Mutating a minibinder against an alphaproteobacterial membrane protein

Target, an integral membrane protein from Alphaproteobacteria (possibly one domain of it): MKTDRDSGKVRQRRRIELRGIALFGAVALSGILSTSAAHAGLRVCNGSVDLVNVAIGYETDEGMRTEGWWTITANACSQVLQEPLEKARYYLHVADGFGESRLGGDITLCIREEKFVLFDGDQCWQRGLIEADFFQVETEGKQDWTVLLSYD

Starting binder, 91 residues: EEEEEEEEFDIDDDKYSEVELGGYIFIIALDEDGNVVIVLDDGDTYTIIYKNGDYDAIFDLLDSNYSDEDIKKFAKVFKKFLKENNIALIV

The site centered on the target strand from Asp144 to Leu149. The binder's fifth strand paired with it, extending the sheet, while neighboring binder residues reached target Gly47, Asn75, Glu140 and Ser150. All structures and binding effects here were computed, not measured. Mutations are in the binder, and each mutant was made from and compared with the template, the best design up to then.

1. I90V. Ile90, in the pairing strand, lay against target Leu103, Phe135 and Leu149. The mutation was predicted to be neutral. Valine kept those contacts and the backbone pairing and added Val147, so a smaller branched side chain apparently served equally well.

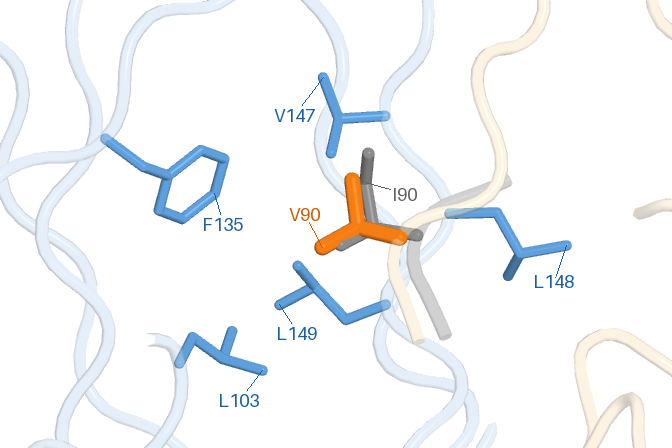
I90V near target Leu103, Phe135, Val147 and Leu149, with the old side chain gray, the new orange and target residues blue. In every panel, a dashed line is a polar contact in that particular model; only those that persist from model to model count as bonds in the text.

2. D12F+I90V. Loop residue Asp12 had no lasting target contact, and Ile90 sat on its hydrophobic patch. Predicted binding was essentially unchanged. Phe12 only grazed target Leu33, probably burying little of its ring, and Val90 lost Phe135 but kept its backbone bonds.

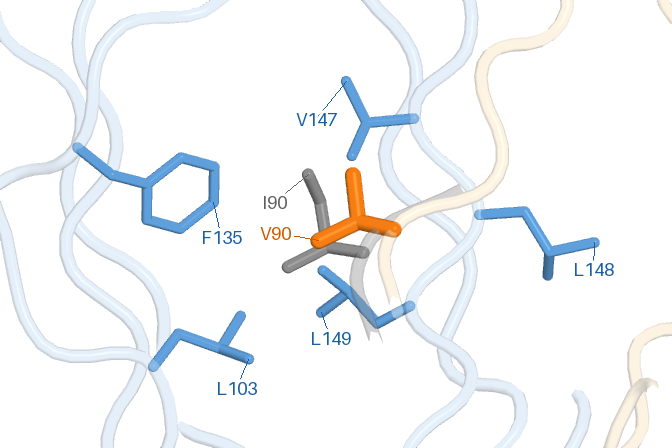
I90V beside target Leu103, Phe135, Val147 and Leu149.

3. E6A. Glu6, in the binder's acidic N-terminal stretch, had no regular partner. The swap was computed to be neutral. Ala6 merely brushed target Glu17, so there seemed little to gain or lose.

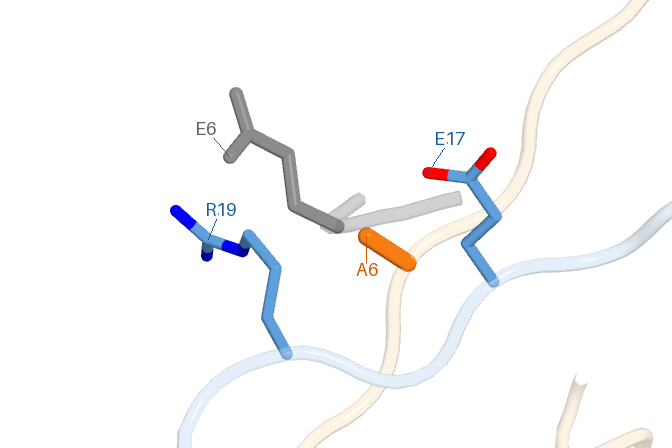
E6A with target Glu17 and Arg19.

4. E3Y+I25S. Neither Glu3 in the N-terminal stretch nor Ile25 in the second strand held the target. Predicted binding was stronger, and this mutant became the template. The binder settled differently, but neither new residue formed a lasting contact, leaving the gain unexplained.

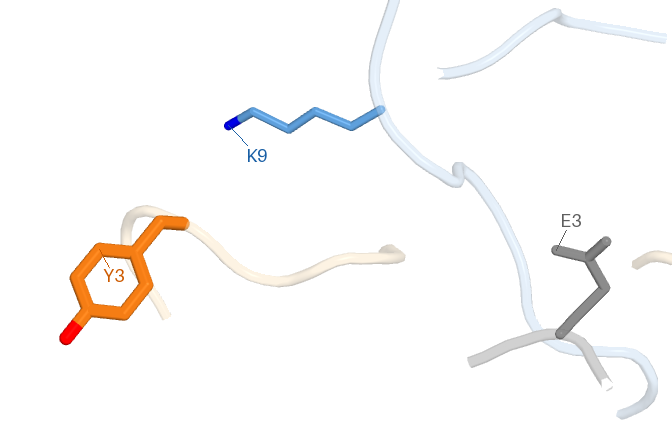
E3Y near target Lys9, with the old binder overlaid on the new pose.

5. Y3E+T47V. Tyr3 was free of the target, and Thr47, in the fourth strand, skimmed target Gln12. This was a poorer predicted binder. Neither replacement engaged the target, and binder Asn52 traded its backbone hydrogen bond to Asn75 for contacts with Gly47 and Leu148. That rearrangement may have been the cost, though either mutation could have caused it.

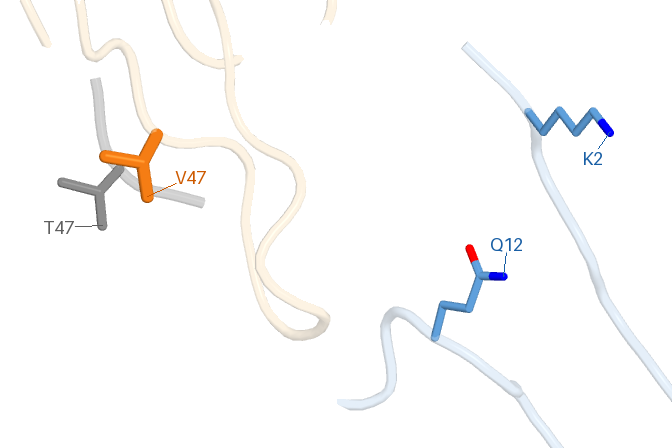
T47V with target Lys2 and Gln12.

6. F9V. Loop residue Phe9 lightly touched target Ile16. Shrinking it was predicted to be deleterious. Val9 instead grazed Arg14 and Arg15. The aromatic ring may have helped position this loop, but such faint contacts hardly explain the loss.

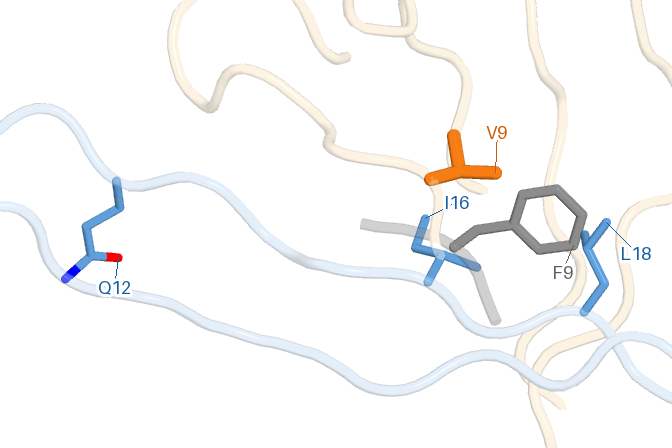
F9V with target Gln12, Ile16 and Leu18.

7. E5Q+D10N+D33L. Of these loop acids, only Asp33 reached the target, faintly, at Arg43. Predicted binding stayed about level. Gln5 brushed Lys9, Asn10 rested against Arg15, and Leu33 made a backbone hydrogen bond to Arg43, which needs no particular side chain. The three charges seemed dispensable as a group.

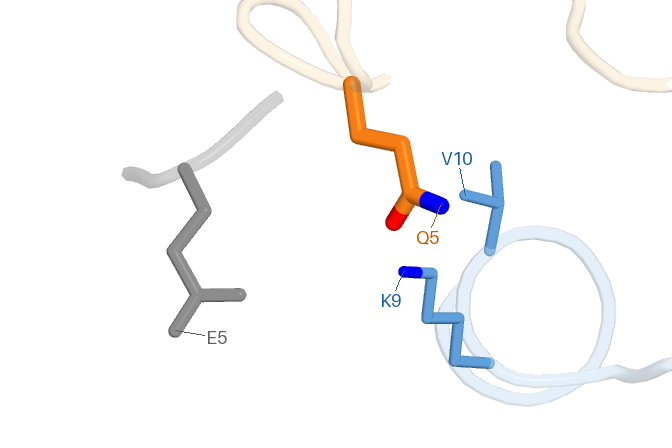
E5Q near target Lys9 and Val10, with the old binder overlaid on the new pose.

8. E6D+I11M+I48L. In this template Glu6 lay against target Arg11 and Arg13, while Ile11 and fourth-strand Ile48 grazed Ile16 and Gln12, respectively. The combination was predicted to be neutral. All those contacts disappeared, suggesting that they contributed little.

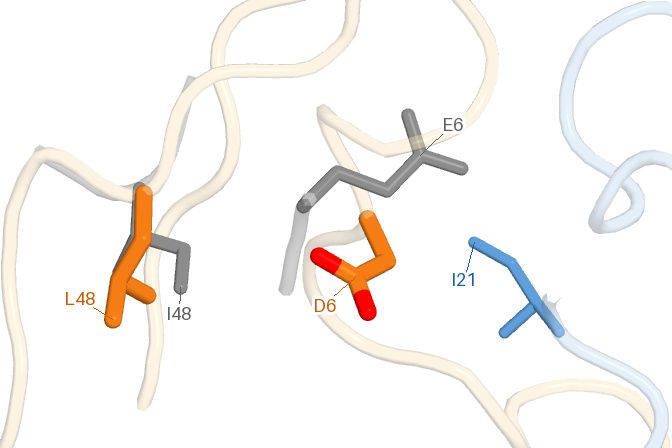
E6D and I48L with target Ile21, the old binder overlaid on the new pose.

9. E5L+D13S+D44S. All three were loop acids without a consistent target partner. Predicted binding was much weaker, and the binder could not be placed with confidence. Losing negative charge near the target's basic N-terminal region might have mattered, but mutant 7 tolerated a similar loss, so the cause remained unclear.

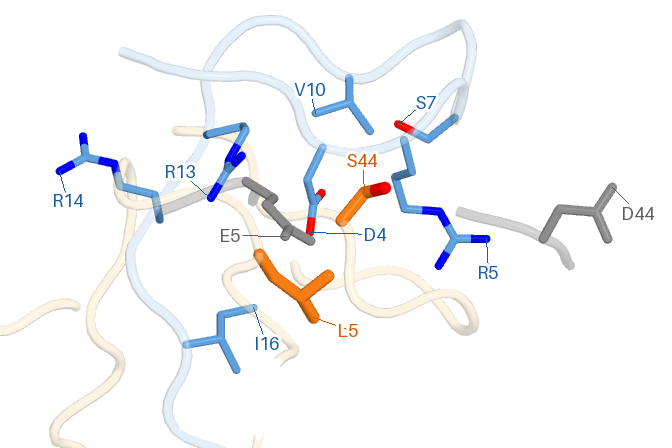
E5L and D44S with target N-terminal residues including Arg5, Arg13 and Arg14.

10. E6V+D54H+A88K. Glu6 contacted target Arg11 and Arg13, and loop residue Asp54 bonded backbone to backbone with Gly47. Ala88, in the pairing strand, lay against Trp145. The set was computed to be unfavorable. Val6 grazed Val10, His54 exchanged Gly47 for a hydrogen bond to Asp152, and Lys88 kept alanine's contacts. The binder also lost its Asn52 bond to Asn75 and its Lys83 salt bridge to Glu140, which plausibly outweighed the new bond.

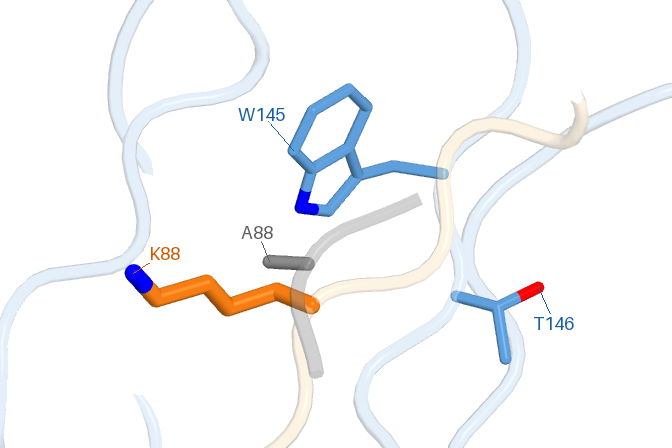
A88K beside target Trp145 and Thr146.

11. E6Q+K83Y. Glu6 leaned on the same two arginines, and Lys83, in the second helix, paired with target Glu140. The mutant was a far poorer predicted binder. Gln6 lost hold, uncharged Tyr83 only skimmed Glu140, and backbone bonds from binder Asn52 to Asn75 and Gly53 to Ser150 vanished. Since Glu6's contacts were expendable in mutant 8, the broken salt bridge was the likelier cause, though K83Y was never tested alone.

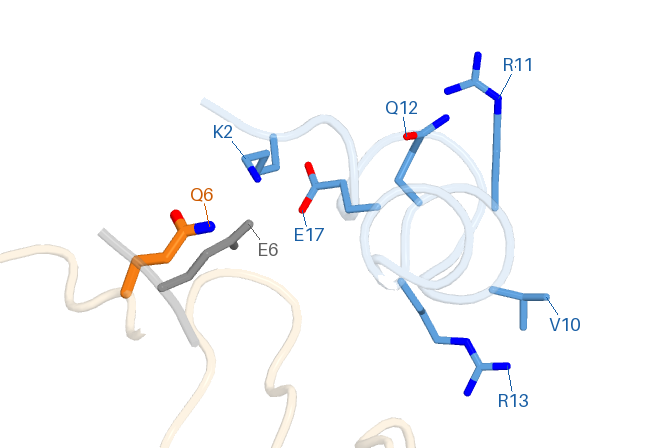
E6Q with target residues including Arg11, Arg13 and Glu17.

12. V91Q. The C-terminal Val91 rested against target Ser150. The mutation was predicted to be beneficial and was carried forward. Gln91 kept that contact, while binder Ile90 gained Val147 and Gly53 lost its bond to Ser150. A polar amide may have suited this polar strand end better and let the neighboring residue reseat.

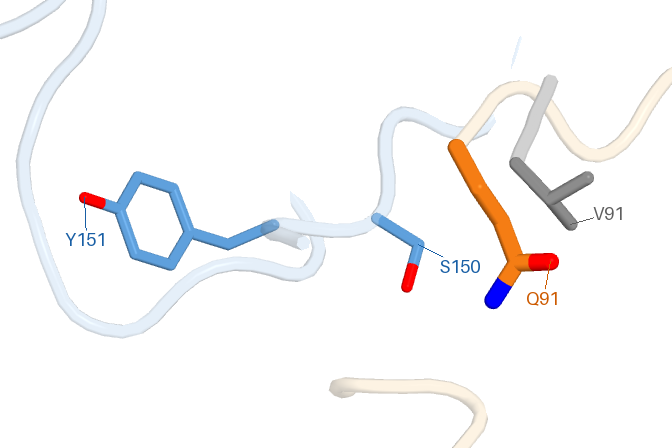
V91Q beside target Ser150 and Tyr151.

13. Y46P+D54N. Loop residue Tyr46 brushed target Gln12, and Asp54 held Gly47 through its backbone. The pair was computed to be favorable, giving a new template. Pro46 stayed clear of the target and Asn54 kept the Gly47 bond. Proline may have stiffened its loop, or asparagine may have eased repulsion from target Asp152, but the two effects could not be separated.

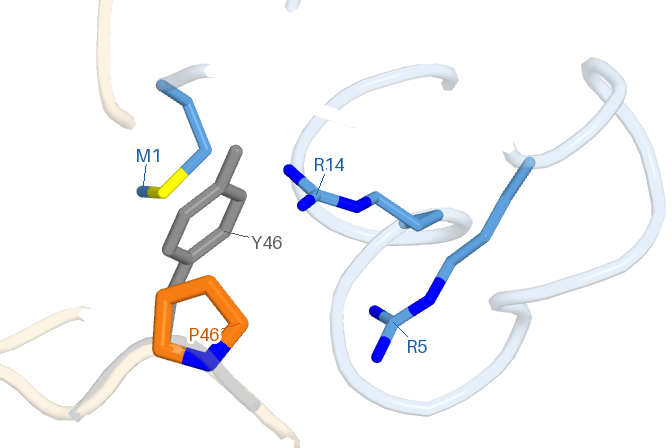
Y46P with target Met1, Arg5 and Arg14, the old binder overlaid on the new pose.

14. E8A. Glu8, in the N-terminal stretch, made glancing contact with target Ile16. Predicted binding hardly changed. Ala8 settled against Arg15 with the binder staying in place, so this carboxylate appeared unnecessary.

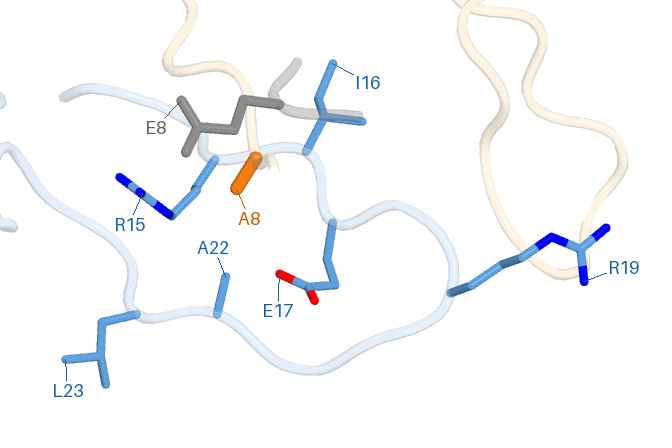
E8A with target residues including Arg15, Ile16 and Glu17.

15. E8A+I11V+K51F. Glu8 and Ile11 grazed target Ile16 and Arg14, respectively, while fourth-strand Lys51 made a backbone hydrogen bond to Asn75. The combination was predicted to be strongly deleterious. Ala8 and Val11 drifted toward Ala28 and Leu29, and Phe51 left Asn75 for Leu148. Binder Asn52, Asn54 and Tyr55 lost their backbone bonds to Asn75, Gly47 and Ser150. With E8A neutral alone and I11V conservative, the likeliest explanation was that the phenyl ring sought a hydrophobic partner and dislodged the loop.

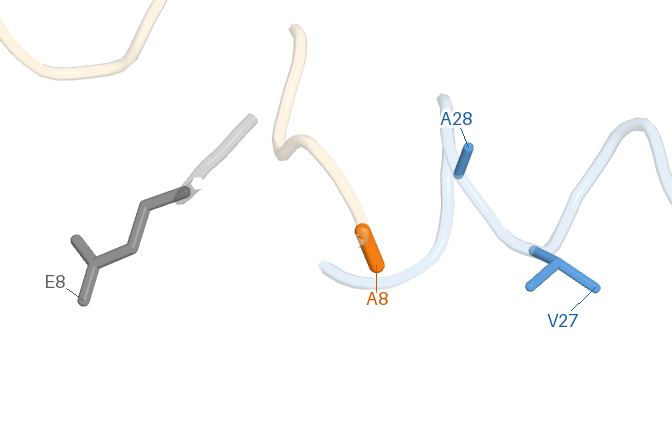
E8A near target Val27 and Ala28, with the old binder overlaid on the new pose.

16. D44Y+L89I+I90R. Loop residue Asp44 had no partner. In the pairing strand, Leu89 touched target Leu148 and Ser150, and Ile90 covered Leu103, Phe135, Val147 and Leu149. This was a better predicted binder and became the template. Tyr44 stayed off the target, and Ile89, of a type that favors strands, kept Leu148. Arg90 gave up Val147 and Leu149 but retained Leu103, Phe135 and the backbone pairing, adding a hydrogen bond to the Leu103 backbone. Its aliphatic stem probably supplied packing while its tip bonded, although no mutation here was isolated.

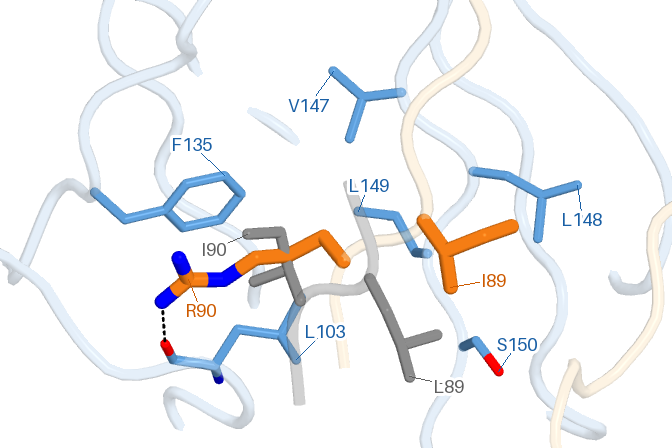
I90R and L89I with target Leu103, Phe135 and Val147 through Ser150.

Mutant 16 was the best design overall, carrying E3Y+I25S+D44Y+Y46P+D54N+L89I+I90R+V91Q. Its interface was modelled with confidence, and its predicted binding was far stronger than the starting binder's.

Final sequence: EEYEEEEEFDIDDDKYSEVELGGYSFIIALDEDGNVVIVLDDGYTPTIIYKNGNYDAIFDLLDSNYSDEDIKKFAKVFKKFLKENNIAIRQ

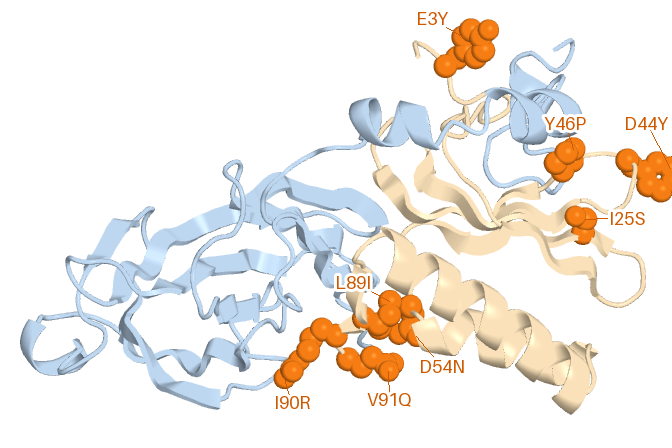
The final complex, with the target pale blue, the binder pale orange and side chains that differ from the start as orange spheres.

For this target, the predictions favored a binder strand at positions 86 to 90 pairing with target Thr146, Leu148 and Ser150. In the best design, Asn86 hydrogen-bonded to target Lys142 and Asp144, a small Ala88 lay against Trp145, and a hydrophobic residue at 89 met Leu148. Position 90 suited a side chain with enough aliphatic surface for Leu103 and Phe135, whether isoleucine, valine or arginine, and polar glutamine beat valine at 91.

The predictions also favored a positive charge at 83 facing target Glu140, and an undisturbed binder segment from 51 to 55 bonding to Asn75, Gly47 and Ser150. A neutral asparagine fit at 54, where it also bonded to Asp152 in the final model. Aromatic replacements at 51 or 83 and shrinking Phe9 looked best avoided, as did anything that broke the bond from binder Asn52 to target Asn75, which was lost in four poorer predicted binders. New glancing contacts with the target's N-terminal region brought no evident predicted benefit.